Reading the interface of an acylphosphatase minibinder

The starting design is an 82-residue helical minibinder that rests against a helical face of its target, an acylphosphatase from Bacteroidota. All structures and binding outcomes here are computed predictions, and none has been measured in the lab.

Target sequence: MIKCLSIKVSGKVQGVGYRYFAVDAARKTGINGYVKNETDGTVFIEAEGTQEQLDIFISLCRKGPGRSMVTNIIFQSSPTMGHNSFRIR

Starting design: NERKRREKKKRLKKAAKKIFEEFEERGIKVKFSKEDIEMILEHADSVKKVVGLFKVVFKDVKKQSPEAAEEAKERVEEVLKQ

The predicted pose of the binder on its target:
């Protein structure tokens, strides 16, 4: 069953390669959706996949790239959108 | 109870390391690095999430070697029975 999550990543997460890290994590796990920087300094991710794929994707997002420091991740269910790729917006 | 869950998670982590070493020796390519696997297992808060990792990984392995994927699945199932 495909689920969709809206994910907000806080910390030192902009300007550190986080969005490219998220694209790679999505490729590894089979997640579709998108990632973007927010004006408040957070990174937003919309992620679609199975619960197993999402669990793994979130685990990777908690680490982030080596130059990042993730201090918090908040996520919630959202309606599925039918994404067929994962890209930076 | 939490002690039993933690011990089962540790056994699954050890089994995962061995399974991935065997994949490497057999030339089976896995998208996740050893570091990725260890971090995913470290943050898994249930046996179900660890099993979920194996489901995602074995999907790709099965395409390369159905035998390797089945052997790995059986090893995981043996740990889960304990």

The binder meets the target with a loop and its second and third helices. In the loop, K31 lies against target K28, and F32 touches target K28, T29 and I56. From helix 2, D36 forms a salt bridge with target K28 and joins M39 and I40 around target L60, while M39 also reaches target K63. On helix 3, L53 leans on target I56, K55 pairs with target E52, and V56 nestles among target E52, Q53 and I56. This design is the current lead until a mutant beats it, and all mutations are in the binder.

1. K31Q+D36K greatly reduces predicted binding. The loop lysine that rests on target K28 becomes neutral, and the aspartate paired with that same residue becomes positive. No reliable bound structure emerges. Trading a salt bridge for repulsion is a plausible cause, though the effects of the two mutations cannot be separated.

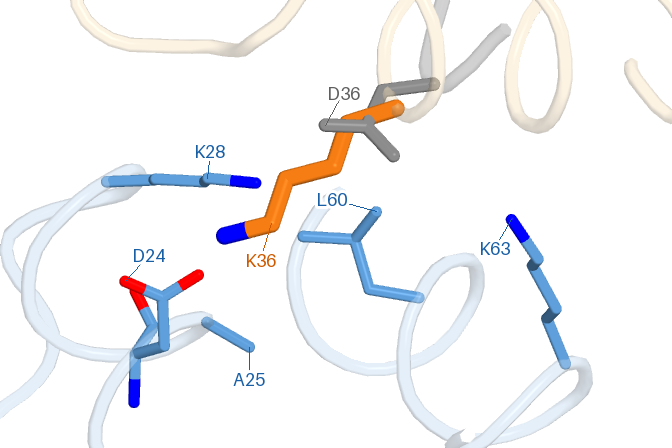
D36K laid onto the earlier design's pose, with the old side chain in gray, the new one in orange, and target D24, A25, K28, L60 and K63 in blue. These views use one predicted model apiece and draw its polar contacts as dashes; the text follows the consensus of the predictions, so the two can differ.

2. K49H+V56N is expected to reduce affinity. In the current lead, K49 only grazes target D55, whereas V56 sits against target E52, Q53 and I56. The mutant's placement is uncertain, but a polar asparagine may be a poor substitute for valine beside the target's hydrophobic isoleucine.

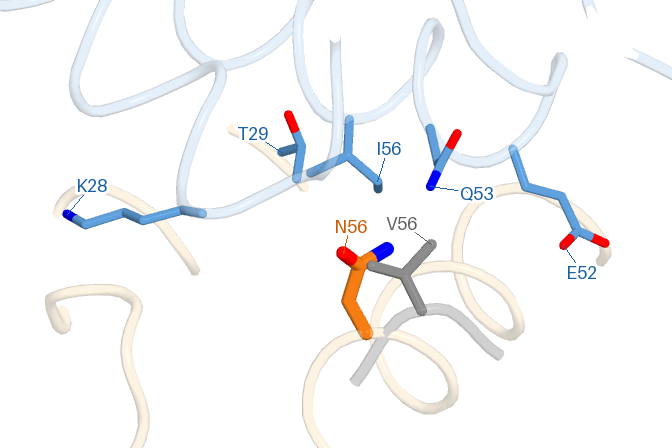
V56N with target K28, T29, E52, Q53 and I56.

3. With D36Y+L53Y, predicted binding falls sharply. Tyrosine cannot supply the charge that D36 offers target K28, and it is larger and more polar than the leucine lying on target I56. Lost charge pairing or crowding could be responsible, but the modelled complex is too uncertain to tell.

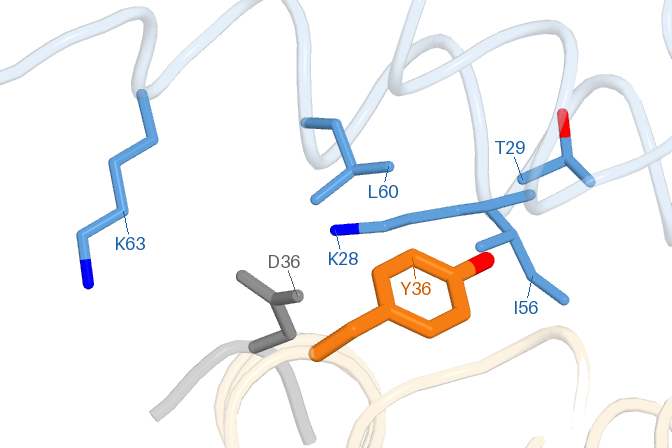
D36Y shown with target K28, T29, I56, L60 and K63.

4. Predicted binding is reduced for K49Y+G52Y. Both helix 3 positions make only light contact beforehand, K49 with target D55 and G52 with target E52 and I56. The mutant has no dependable docking arrangement. Since even glycine brushes the target here, there may be little room for an aromatic ring.

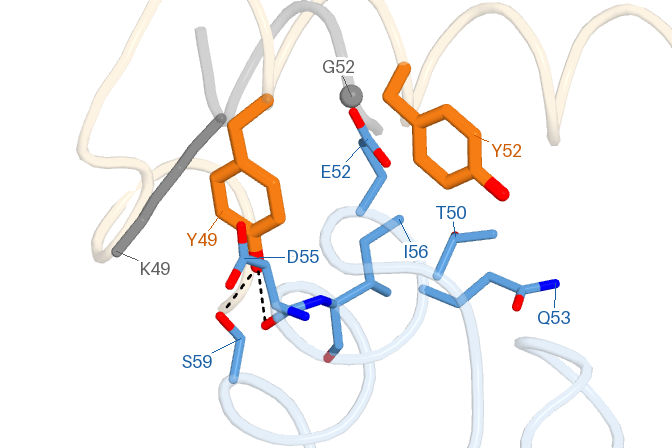
G52Y and K49Y with target T50, E52, Q53, D55, I56 and S59.

5. K31Y+V56S strongly reduces expected affinity. It replaces the loop lysine beside target K28 and puts a small polar residue where valine meets target E52, Q53 and I56. The new contacts cannot be assigned. As in mutant 2, losing a nonpolar side chain at binder position 56 may contribute.

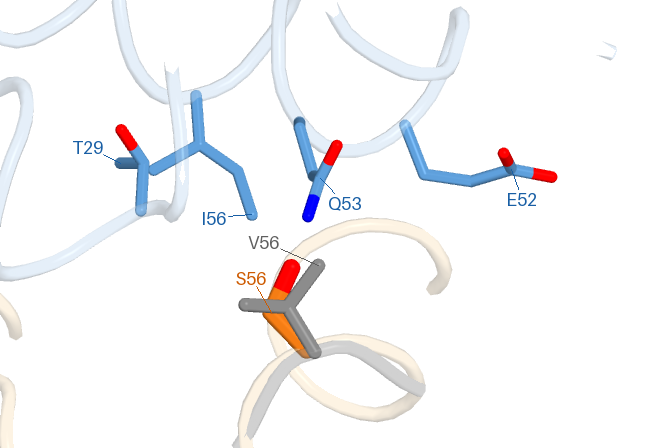
V56S laid onto the earlier design's pose, with target T29, E52, Q53 and I56.

6. V30I+M39T greatly improves predicted binding. Loop position 30 has no consistent target contact as either valine or isoleucine, and T39 touches target L60 and K63 just as methionine does. The new contacts appear a turn along helix 2, where binder H43 now rests on target S59 and R62. The shorter threonine may let this helix settle closer, or isoleucine may adjust the binder's own packing. Both mutations are carried forward in the current lead.

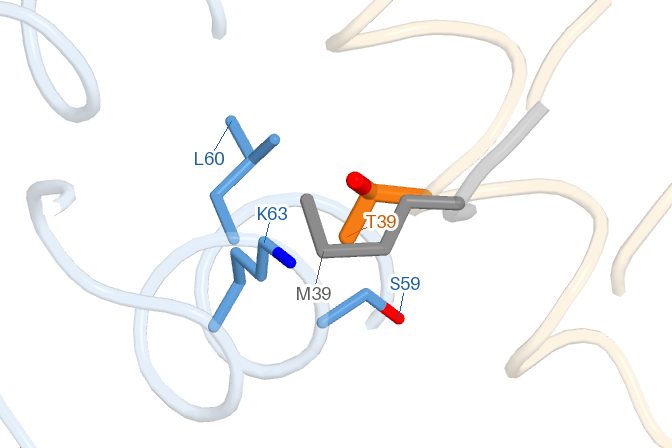
M39T with target S59, L60 and K63.

7. For K31R+K49A, predicted binding is much reduced. R31 stays against target K28 and adds a hydrogen bond to its backbone, while A49 gives up a faint contact with target D55. These changes do not explain so large a loss, but they show that an added hydrogen bond is no guarantee of a better design.

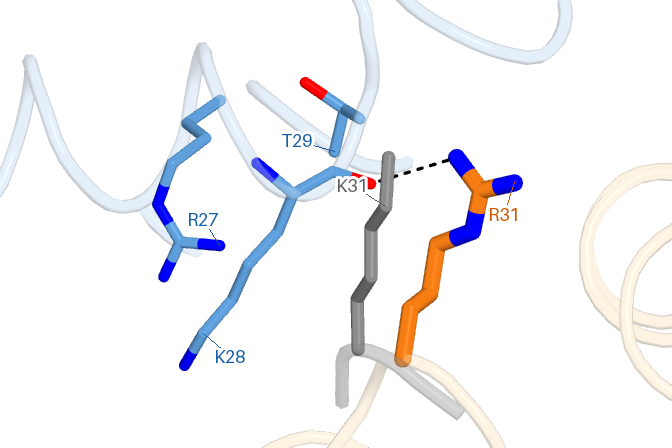
K31R alongside target R27, K28 and T29.

8. F32Y+D36P is expected to reduce affinity substantially. Tyrosine adds a hydroxyl to the ring that lies on target K28, T29 and I56. Proline removes the charge paired with target K28 and, lacking a backbone NH, could also disturb helix 2. Either might matter, and the prediction leaves the binder's position unresolved.

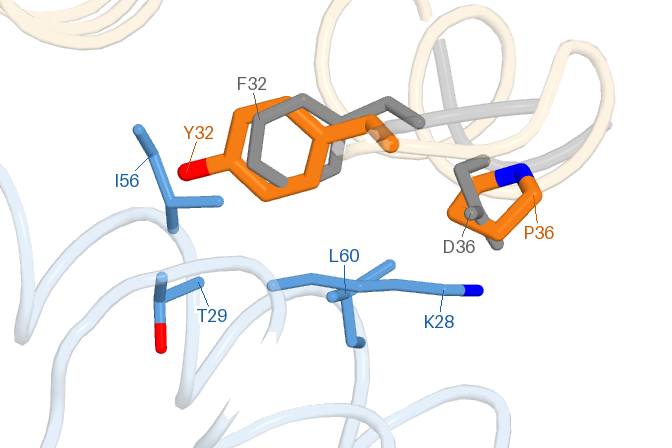
F32Y and D36P laid onto the earlier design's pose, with target K28, T29, I56 and L60.

9. K48E+V56F brings a large drop in predicted binding. Binder position 48 makes no lasting target contact before or after. Where V56 touches target E52 and I56 in the current lead, F56 touches target T29, Q53 and I56. Meanwhile, binder L53 leaves target I56, and K55 loses its salt bridge to target E52. The bulky ring seems to gain its contacts by displacing its neighbors on helix 3, although the charge reversal may contribute too.

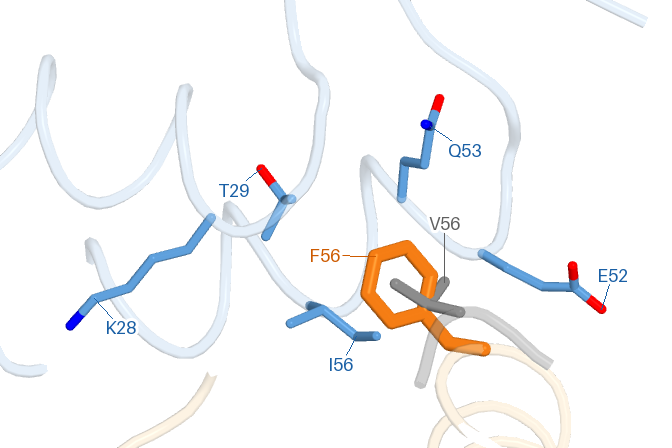
V56F with target K28, T29, E52, Q53 and I56.

10. With K31W+G52D, expected affinity is greatly reduced. A large ring replaces the lysine next to target K28, and an acid replaces the glycine that skims target E52 and I56. There is no trustworthy bound model, but aspartate here could both crowd the surface and repel the target's glutamate.

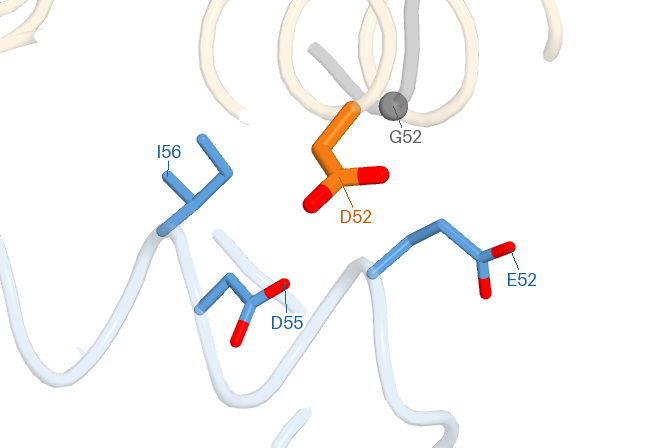
G52D shown with target E52, D55 and I56.

11. K31P+L53F leaves predicted binding essentially unchanged. P31 still lies against target K28, and F53 keeps leucine's contact with target I56. This suggests that binder position 31 does not strictly need a positive charge and that position 53 can accept another hydrophobic residue. Neither mutation is carried forward.

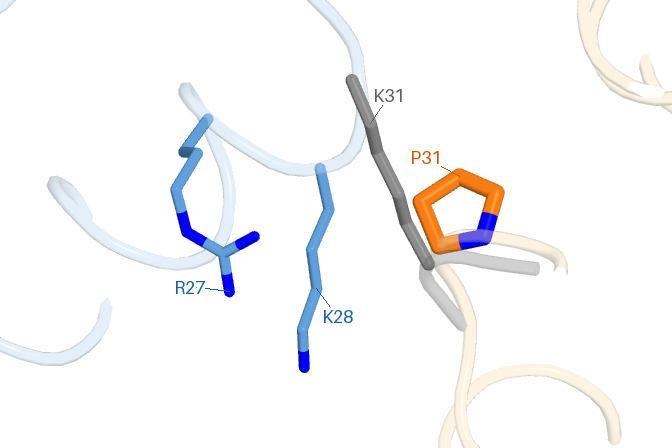
K31P with target R27 and K28.

12. F32E+D36I sharply reduces predicted binding. The phenylalanine covering target K28, T29 and I56 becomes an acid, and the acid paired with target K28 becomes hydrophobic. The binder can no longer be placed reliably. Its net charge is the same, which suggests that it matters where the charged and nonpolar groups sit.

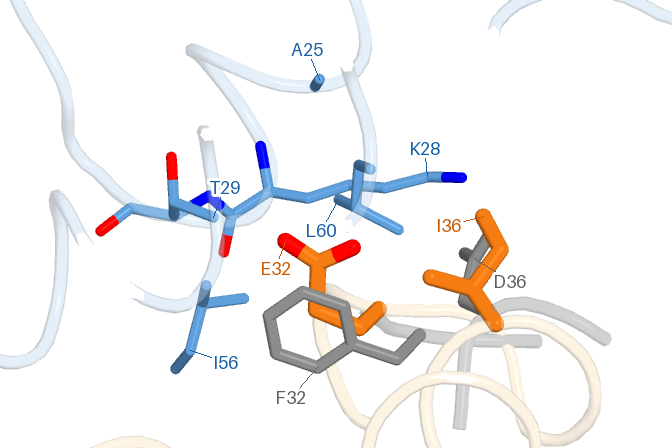
F32E and D36I laid onto the earlier design's pose, with target A25, K28, T29, I56 and L60.

13. Predicted binding is far lower for D36W+G52D. Tryptophan removes the charged partner of target K28 and adds bulk near target L60, while aspartate again replaces the glycine close to target E52. The bound geometry is unclear, and unsuitable size or charge at either site could account for the loss.

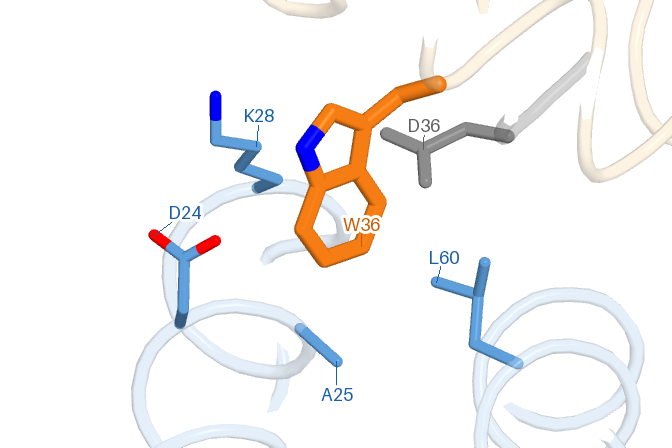
D36W with target D24, A25, K28 and L60.

14. K31T+D36S is expected to reduce affinity by a wide margin. Both original residues contact target K28, and where their replacements sit is uncertain. Serine is small and polar, so crowding is an unlikely explanation. Given that position 31 tolerates proline in mutant 11, the missing negative charge at binder position 36 is the stronger suspect.

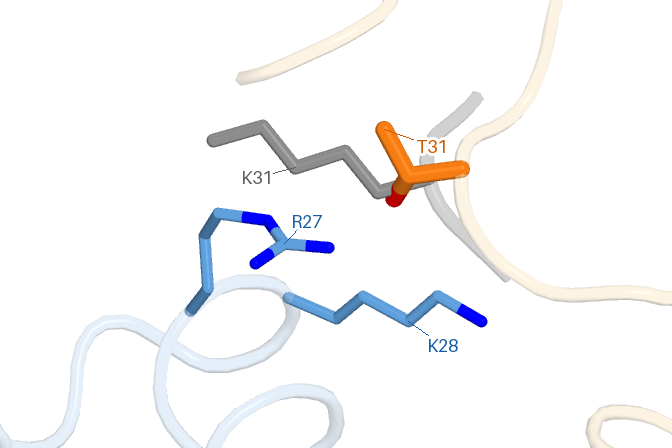
K31T alongside target R27 and K28.

15. H43Q+D60H is expected to enhance affinity. On helix 2, Q43 keeps histidine's contacts with target S59 and R62 and adds hydrogen bonds to target R62 and the backbone of target S59. On helix 3, H60 just brushes target K28, where aspartate has no persistent contact. Binder T39 also slips off target L60. Glutamine's flexible amide, able to donate and accept hydrogen bonds, is the likelier source of the gain, though it is not tested alone. Both mutations join the current lead.

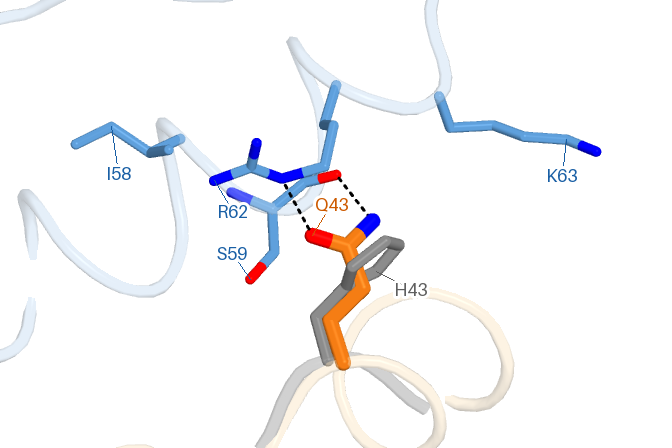
H43Q with target I58, S59, R62 and K63.

16. D36I+Q43T greatly reduces predicted binding. Helix 2 loses both the acid that pairs with target K28 and the amide that bonds to target S59 and R62. No convincing complex is predicted. Isoleucine cannot form a salt bridge, and threonine is probably too short to reach glutamine's partners.

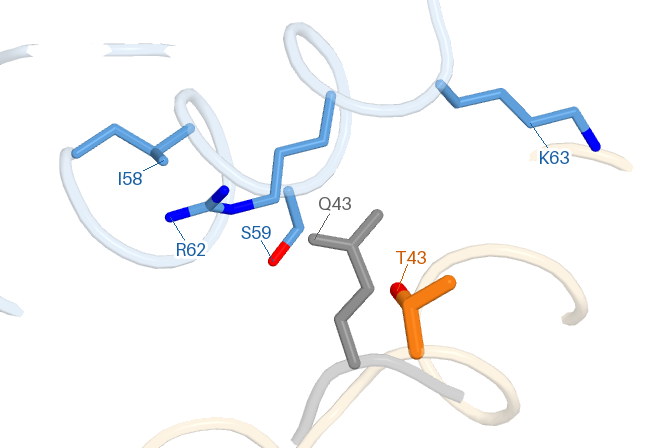
Q43T shown with target I58, S59, R62 and K63.

17. For K31E+F32E, expected affinity drops steeply. K31 only grazes target K28 in the current lead, whereas E31 rests against it and forms a salt bridge with target R27. However, E32 keeps just a trace of contact with target K28 and loses phenylalanine's hold on target T29 and I56. The new charge pair apparently cannot make up for the lost aromatic packing.

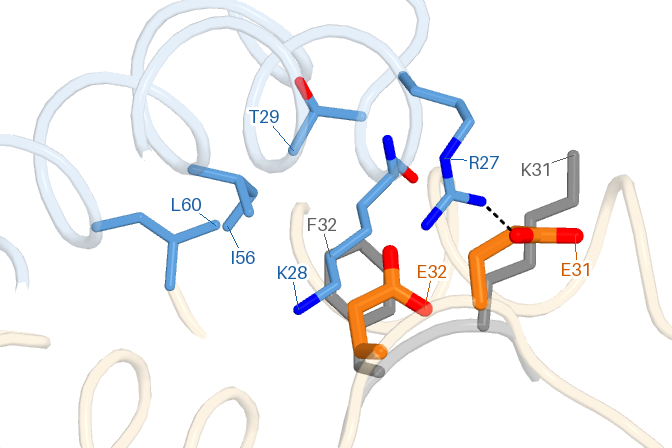
F32E and K31E with target R27, K28, T29, I56 and L60.

18. Q43H+L53R strongly reduces predicted binding. Histidine still touches target S59, but the hydrogen bonds and the contact with target R62 are gone. R53 lies along target D55 and I56 and hydrogen bonds to target S59. Elsewhere, binder F32 leaves target I56, K55 loses its salt bridge to target E52, and V56 parts from target Q53. Fitting a long, charged side chain onto the hydrophobic patch may shift the whole interface.

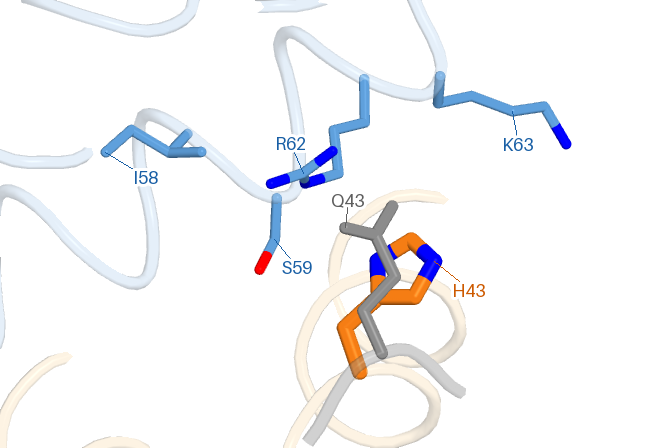
Q43H alongside target I58, S59, R62 and K63.

19. With Q43A+L53F, predicted binding is reduced. Alanine hardly reaches target S59 and cannot make glutamine's hydrogen bonds, while F53 maintains contact with target I56. Binder K31 also comes close to the similarly charged target R27. Because L53F is tolerated in mutant 11, losing glutamine is the more likely cause.

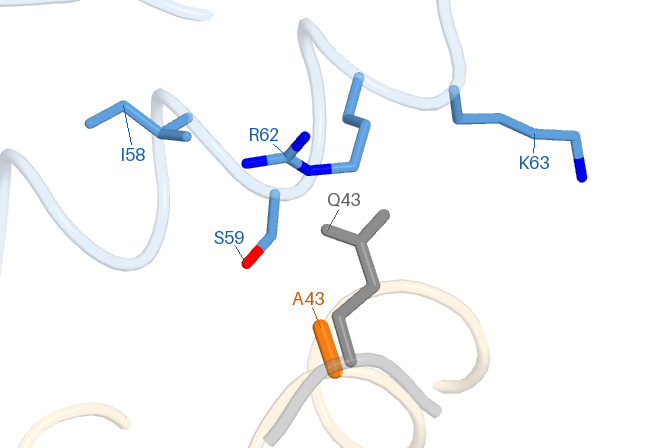
Q43A with target I58, S59, R62 and K63.

The best design overall is mutant 15, which carries V30I+M39T+H43Q+D60H relative to the start. Its predicted binding is greatly improved over the starting design, and its interface is modelled with confidence.

Final design: NERKRREKKKRLKKAAKKIFEEFEERGIKIKFSKEDIETILEQADSVKKVVGLFKVVFKHVKKQSPEAAEEAKERVEEVLKQ

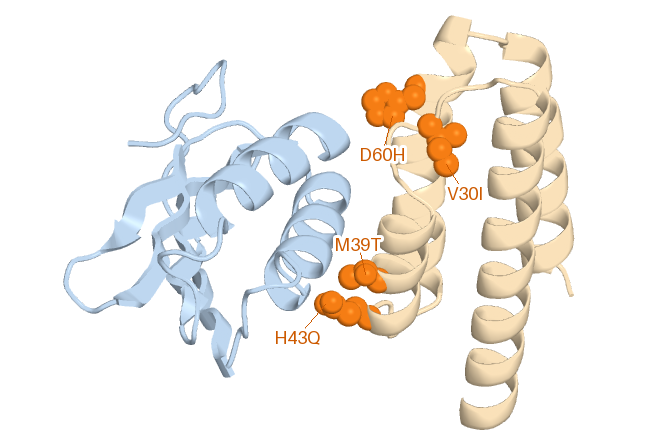
The whole final complex, with the target in pale blue, the binder in pale orange and the side chains that differ from the start as orange spheres.

For this target, the predictions favor a binder that covers target I56 and L60 with well-fitted nonpolar side chains. Binder F32 supplies an aromatic ring, I40 spans both residues, and L53 and V56 close in from helix 3. Position 53 appears to accept leucine or phenylalanine, while position 56 does best with compact valine. Threonine at binder position 39, against target K63, is favored together with isoleucine at position 30.

Around that patch, the predictions favor matched polar partners: binder D36 for target K28, binder K55 for target E52, and binder Q43, introduced alongside H60, for target S59 and R62. Every mutant that replaces D36 shows a large predicted loss, although each also carries a second mutation.

With the same caution about paired mutations, the predictions argue against charge at binder positions 32 and 53, polar or bulky residues at 56, large or acidic replacements for G52, and short side chains at 43. Extra polar contacts from position 31 bring no predicted gain in the mutants that make them. The favored designs keep the hydrophobic patch covered and its surrounding salt bridges intact.